Fitting a helical minibinder to riboflavin synthase

A site that mixes hydrocarbon with charge poses a problem: a binder must cover the nonpolar surface without stranding polar groups away from water. This site on riboflavin synthase from Halogeometricum pallidum combined a helical stretch bearing valine, methionine and tyrosine with strands and loops carrying hydroxyl and charged groups.

The target sequence was: MYKRQVQGHVDTTATVTGIERVGDDWFFEFDLPESIAKYVVQKGSVCLDGISLTVADRRENDFSVAVVPTTYEVTTLSEKSAGDPVHVEVDVVAKYVENMVSGYADALAR

The starting minibinder, of 94 residues, was: SSIPEELDNLTRAVRNIRRSADLDVVVDRLASLFDALEENHATRDDLRTVRRVIKEAKQWLFDNESDNPEVAHTYRRVFVALQVAIDGLAEILQ

Folding the sequences together gives this model.
Amino acid sequence: MYKRQVQGHVDTTATVTGIERVGDDWFFEFDLPESIAKYVVQKGSVCLDGISLTVADRRENDFSVAVVPTTYEVTTLSEKSAGDPVHVEVDVVAKYVENMVSGYADALAR
Amino acid sequence: SSIPEELDNLTRAVRNIRRSADLDVVVDRLASLFDALEENHATRDDLRTVRRVIKEAKQWLFDNESDNPEVAHTYRRVFVALQVAIDGLAEILQ
């Protein structure tokens, strides 16, 4: 269990930049806020408006998620349009690991 | 513990994920690895080896997707954690 977790559940907001249906799935595209960019990883997990989703593509300044029809239909994602915000939560474990690396880097600098 | 031993422990922890609680084991192995890097005064070559091994573990998760939703979700969380470690080591090595 991760002790001394620092973050709350909402880290920042991202803006929907595009919504496209490809086959049966929906693809949502978002800008990538700098504050969370290091935690958004292709094939990794991200939480958008409380919905745990898998990152399909991760580019320099944006990312996308694939959303199956049932998830689209039963969540607030069906209500979104380009320009709308979503709350982003990054995995607290990722932040914990970043602190391990930073702590090690700090030890080296001494 | 030695750096090679902690790398083996991490690799096994990643490959033995069977349930969501195993995320904690992977995180503990990562913490032990960074402790070992400090305790053993890891060289830059050690850090390059560690980064490479972590990248291999990440690739294994990509190559070995699970049909069990709980395990698959845990894989995605570990994937992010490993990438953060990989990127942080790259920054140190610059």

All structures and all effects on binding were computed rather than measured. Each design was compared with the current lead, initially the starting minibinder. Mutated residues belong to the binder, and the partners they touched belong to the target.

The first design was p.Phe34Tyr/p.Leu47Ala/p.Ile92Met. All three original residues lay against target Tyr104, with Phe34 also meeting Met100 and Val101, and Ile92 meeting Ala105. The variant's engagement with the target was predicted to fade. Tyr34 kept its partners and Met92 added Leu108, but Ala47 lost contact. Uncovering target Tyr104 or burying a new hydroxyl may have been responsible.

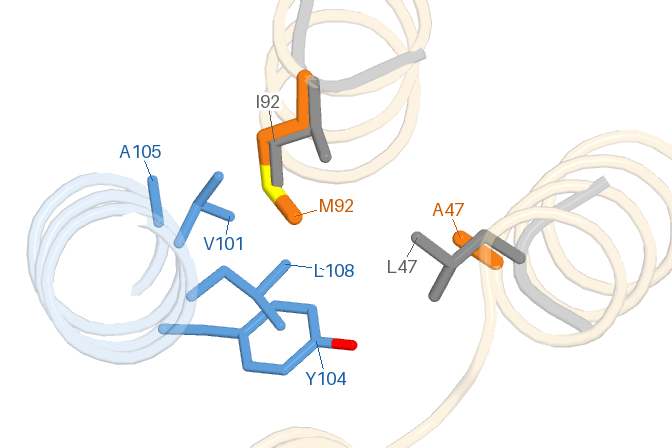
Mutations p.Leu47Ala/p.Ile92Met near target Tyr104 and Leu108, with old side chains gray, new ones orange and target residues blue. The close-ups each come from a single predicted structure, whose polar contacts are dashed; the text counts only contacts that most of the models share.

In p.Asp24Tyr/p.Ala42Met/p.Gly88Val, Asp24 had hydrogen-bonded to target Tyr2, while Ala42 and Gly88 had grazed Tyr104 and Val101, respectively. Under these mutations, predicted affinity moved downward. Val88 met Val101 and Ser102, but the hydrogen bond disappeared, and binder Leu30 and Phe34 left target Met100. The added bulk may have shifted the helices.

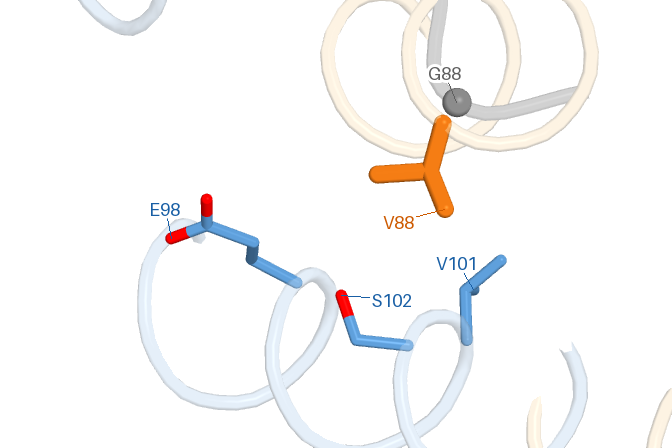
Mutation p.Gly88Val near target Glu98, Val101 and Ser102.

Design p.Val27Ile/p.Leu30Asp/p.Arg77Gln altered Val27, against target Tyr2 and Tyr96; Leu30, against Val97 and Met100; and Arg77, salt-bridged to Asp91. When these mutations were made, modelled binding went down sharply. Ile27 added Val93, Asp30 scarcely reached its partners, and Gln77 held Asp91 by a hydrogen bond. A carboxylate facing nonpolar surface and a lost ion pair were both plausible costs.

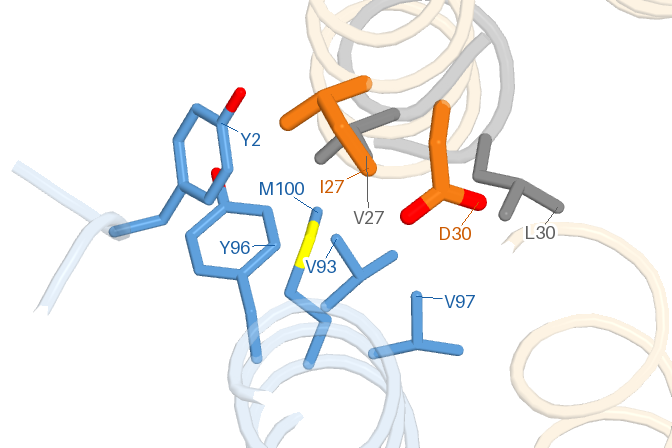
Mutations p.Val27Ile/p.Leu30Asp near target Tyr2, Val97 and Met100.

Mutation p.Glu91Lys reversed a charge on binder helix 4 that had no lasting target contact. The predicted binding outlook was neutral. Lysine found no partner either, which probably explained the indifference.

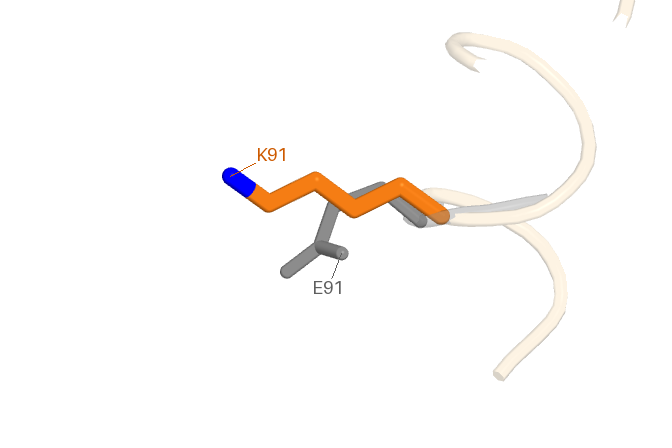
Mutation p.Glu91Lys, with no target residue close enough to draw.

Mutation p.Leu30Arg replaced the helix 2 leucine covering target Val97 and Met100. The variant showed a computed loss in affinity. Arg30 retained only Met100, and binder Asp24 lost its bond to Tyr2. A charged group, costly to strip of water, probably suited this patch poorly.

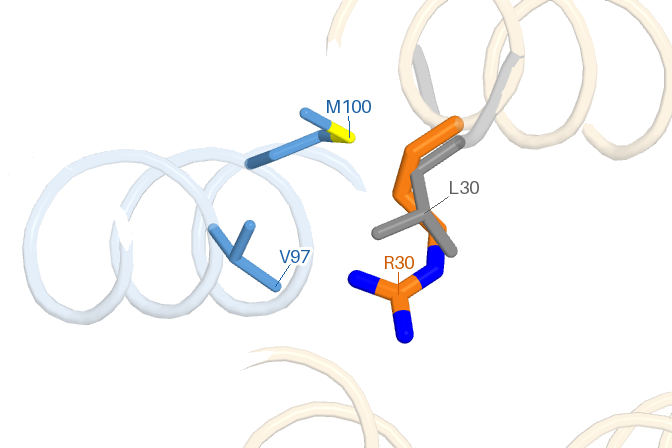
Mutation p.Leu30Arg beside target Val97 and Met100.

Mutation p.Leu30Met exchanged the same leucine for a flexible thioether. Engagement with the target was expected to remain steady. Methionine kept both Val97 and Met100, suggesting that nonpolar character and sufficient reach mattered more than exact shape.

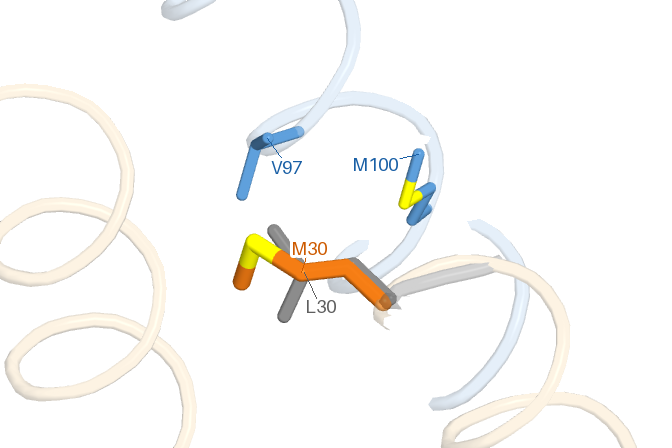
Mutation p.Leu30Met beside target Val97 and Met100.

In p.Leu23Glu/p.Ala42Glu/p.Leu89Phe, Leu23 had rested on target Val93, while Ala42 had brushed Tyr104 and Leu89 had brushed Val101. Predicted affinity hardly moved. Glu42 hydrogen-bonded to Tyr104 and Phe89 grazed it, whereas Glu23 largely withdrew from Val93. Helix 2 shed other contacts as helix 4 gained some, so the effects may have cancelled.

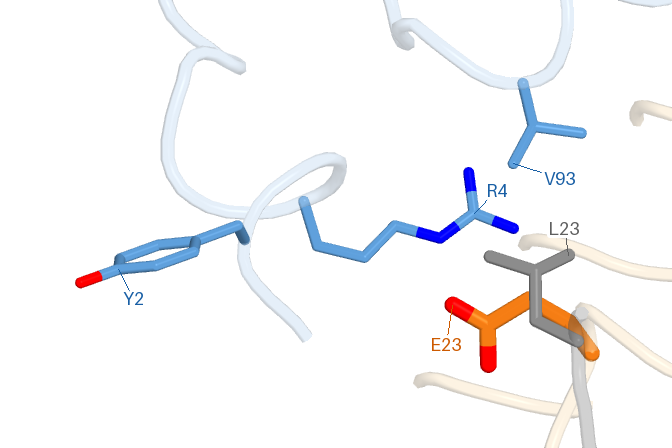
Mutation p.Leu23Glu near target Tyr2, Arg4 and Val93.

Design p.Leu23Gly/p.Ala81Lys/p.Val84Ile changed Leu23, on target Val93; Ala81, just reaching Val93 and Val97; and Val84, on Val97 and Glu98. With these mutations, predicted binding went down steeply. No reliable bound arrangement emerged, so contacts could not explain the result, although a long, charged lysine facing two valines was one suspect.

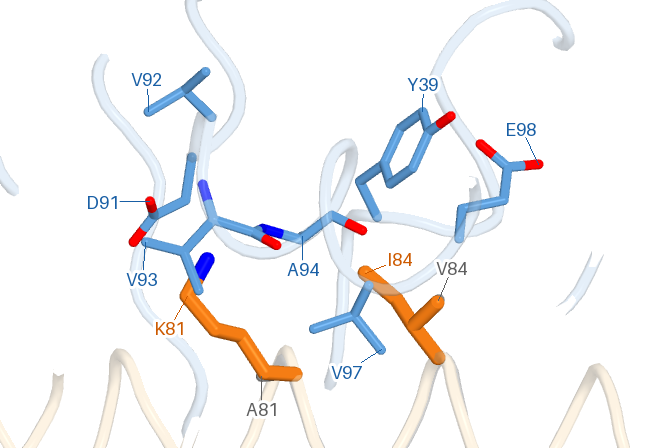
Mutations p.Ala81Lys/p.Val84Ile laid onto the earlier design's pose, near target Val93, Val97 and Glu98.

Mutation p.Phe79Ile removed a helix 4 ring that lay against target Val41 and Lys43. The predicted binding outlook was positive, and this design became the current lead. Ile79 kept only Lys43, but binder Val80 gained Ala94 and Ala81 settled onto Val93, which binder Leu23 released. The smaller side chain may have let helix 4 seat more closely.

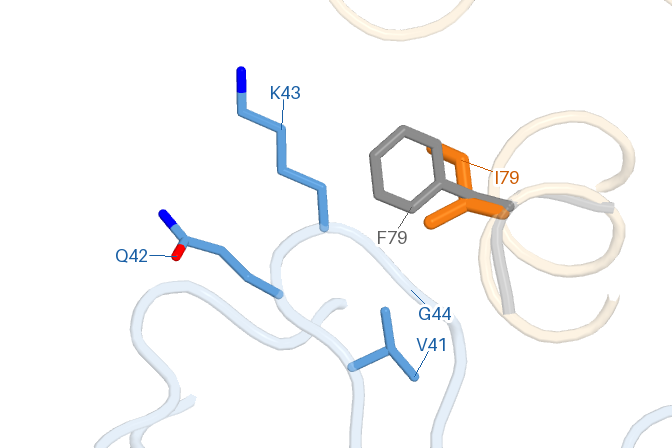
Mutation p.Phe79Ile near target Val41, Lys43 and Gly44.

On that background, p.Leu37Met altered a helix 2 contact with target Tyr104. The variant showed essentially no computed change in affinity. Methionine lay against the same ring, apparently offering equivalent nonpolar cover.

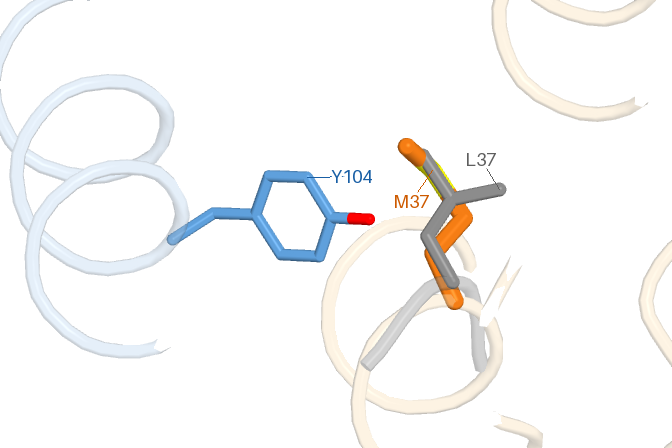
Mutation p.Leu37Met beside target Tyr104.

In p.Leu30Val/p.Val80Ala/p.Ala81Thr, Leu30 had covered target Val97 and Met100, Val80 had met Val41, Gly44 and Ala94, and Ala81 had touched Val93. Engagement was predicted to fade markedly. Val30 lost Met100, Ala80 merely skimmed Tyr39 and Val41, and Thr81 added Val97. Shortening two side chains probably left gaps, though the threonine hydroxyl could also have contributed.

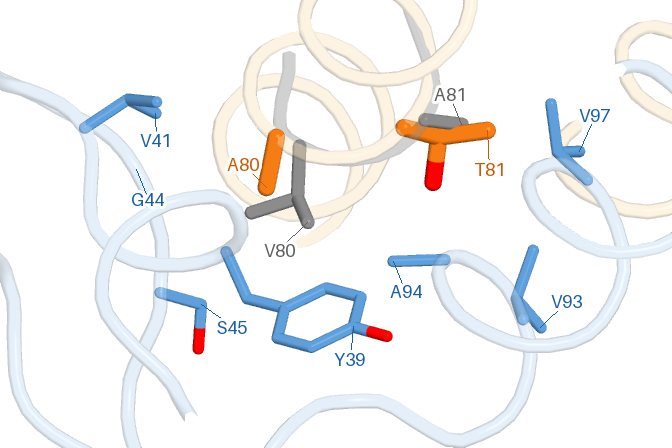
Mutations p.Val80Ala/p.Ala81Thr near target Val41, Val93 and Val97.

Mutation p.Ala81Arg alone replaced the methyl group resting on target Val93. Under it, modelled affinity moved far downward. Arg81 formed a salt bridge with Asp91 and touched Val93, Ala94 and Val97, but binder Arg77 lost its packing against Asp91, and binder Val80 and Val84 left Ala94. The new ion pair apparently could not repay the displacement of these neighbours.

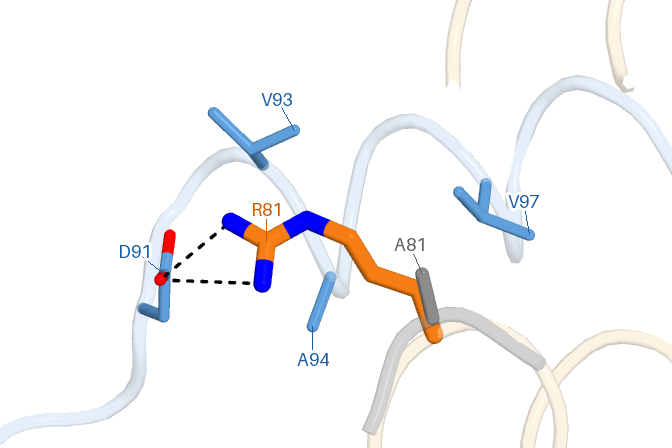
Mutation p.Ala81Arg near target Asp91, Val93, Ala94 and Val97.

Design p.Leu47Phe/p.Ile79Trp/p.Val80Ile enlarged Leu47, on target Tyr104; Ile79, on Lys43; and Val80, on Val41, Gly44 and Ala94. When these mutations were made, predicted binding went down greatly. Phe47 added Leu108, but Trp79 and Ile80 settled only against Val41, and binder Arg76 lost its hydrogen bond to Thr54. Extra bulk may have levered helix 4 off the target strands.

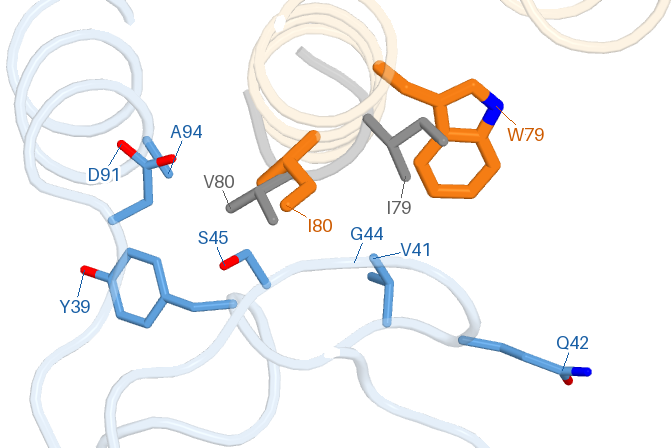
Mutations p.Ile79Trp/p.Val80Ile near target Val41, Gly44 and Ala94.

Mutation p.Val27Ile extended a residue that, in the current lead, only grazed target Val93 and Met100. The computed binding outlook was neutral. Ile27 rested against Tyr2 and Val93, so an extra carbon seemed to fit without conferring an advantage.

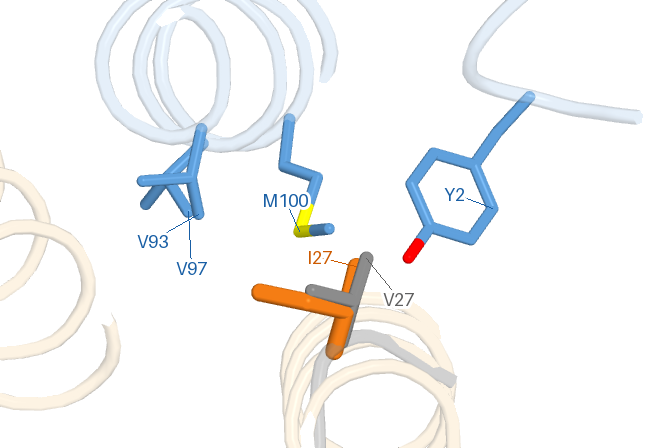
Mutation p.Val27Ile near target Tyr2, Val93 and Met100.

In p.Phe62Val/p.Asp87Asn/p.Gly88Glu, Phe62 had lain against target Lys43, Asp87 had lacked a steady partner, and Gly88 had brushed Val101. The variant showed a predicted gain in affinity and became the current lead. Val62 kept Lys43, Asn87 remained free, and Glu88 packed against Val101 and Glu98, despite the latter's like charge. Binder Ile79 also gained Gly44, and Val80 gained Tyr39. Improved packing may have outweighed repulsion, but no single mutation could be credited.

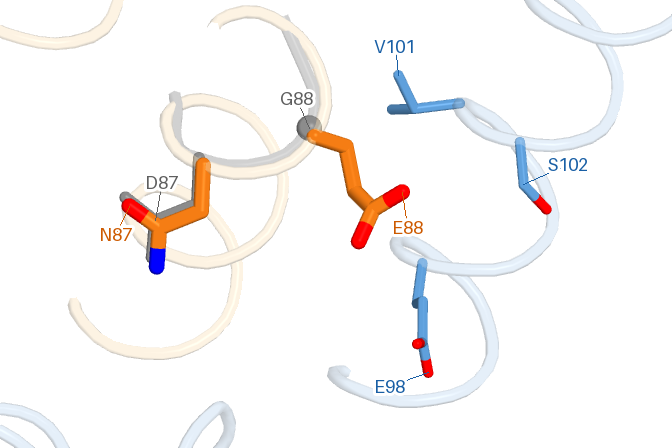
Mutations p.Asp87Asn/p.Gly88Glu near target Glu98, Val101 and Ser102.

Mutation p.Val27Phe replaced a valine that now lay against target Tyr2 and Tyr96. Engagement was expected to fade. Phe27 met Tyr96 and Val97, while binder Leu30 lost Val97, suggesting that the ring intruded on its neighbour's place.

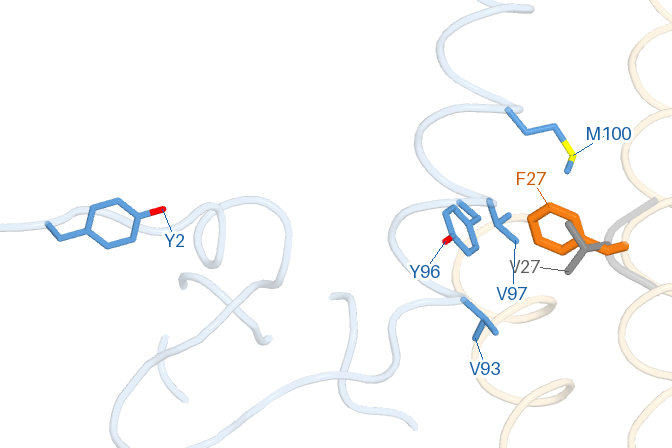
Mutation p.Val27Phe near target Tyr2, Tyr96 and Val97.

In p.Ala31Phe/p.Arg76Lys/p.Ala81Val, Ala31 had touched target Met100, Arg76 had lain along Gly44 and hydrogen-bonded to Ser45 and Thr54, and Ala81 had grazed Val93 and Val97. Under these mutations, predicted affinity did not move appreciably. Lys76 preserved the arginine's contacts, Phe31 added Tyr96, and Val81 nestled against Val93, Ala94 and Val97. Binder Leu30 lost Met100, perhaps offsetting the additions.

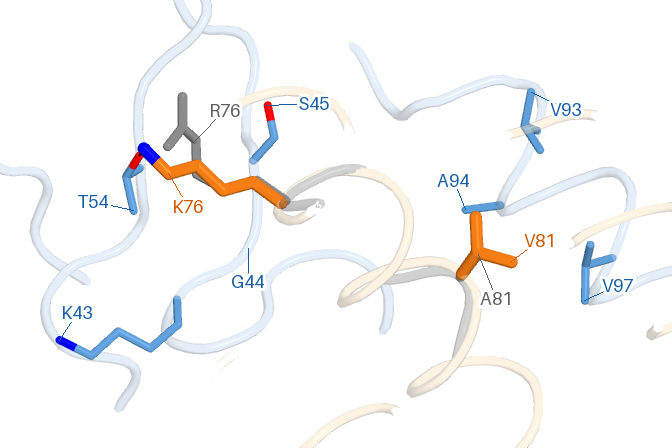
Mutations p.Arg76Lys/p.Ala81Val near target Ser45, Thr54, Val93 and Val97.

The best design overall was p.Phe62Val/p.Phe79Ile/p.Asp87Asn/p.Gly88Glu, which had a confidently modelled interface and was predicted to bind far better than the start.

Its sequence was: SSIPEELDNLTRAVRNIRRSADLDVVVDRLASLFDALEENHATRDDLRTVRRVIKEAKQWLVDNESDNPEVAHTYRRVIVALQVAINELAEILQ

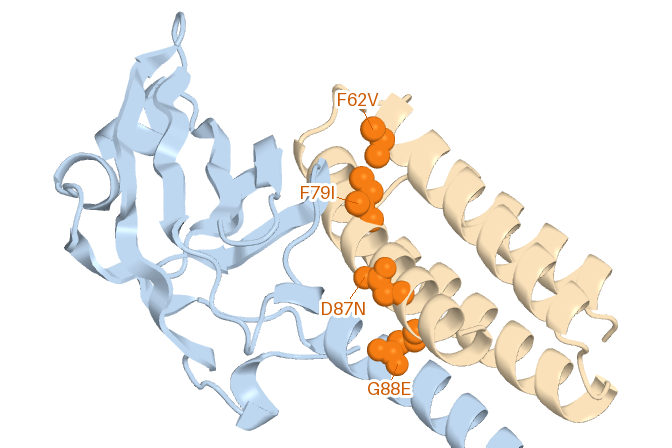
The final complex, with the target pale blue, the binder pale orange and side chains differing from the start as orange spheres.

The predictions favored continuous nonpolar cover of the target helix. Binder position 30 was best served by leucine or methionine against target Val97 and Met100, and position 27 by valine or isoleucine. Binder Phe34, Leu37, Leu47 and Ile92 surrounded target Tyr104, with methionine acceptable at 37. On binder helix 4, the favored arrangement had isoleucine at 79, valine at 80 and a small nonpolar residue at 81, while binder Val62, Asn87 and Glu88 were supported only as a set. Polar anchoring came from binder Arg77, paired with target Asp91, and from position 76, where arginine or lysine bonded to target Thr54 and, backbone to backbone, to Ser45.

The predictions disfavored charge at binder position 30, a long basic side chain at 81 and phenylalanine at 27. Combined mutations also cautioned against shortening 30, 47 or 80, or enlarging 79 and 80 together. Side chains that fitted without displacing their neighbours appeared to matter more than added contacts.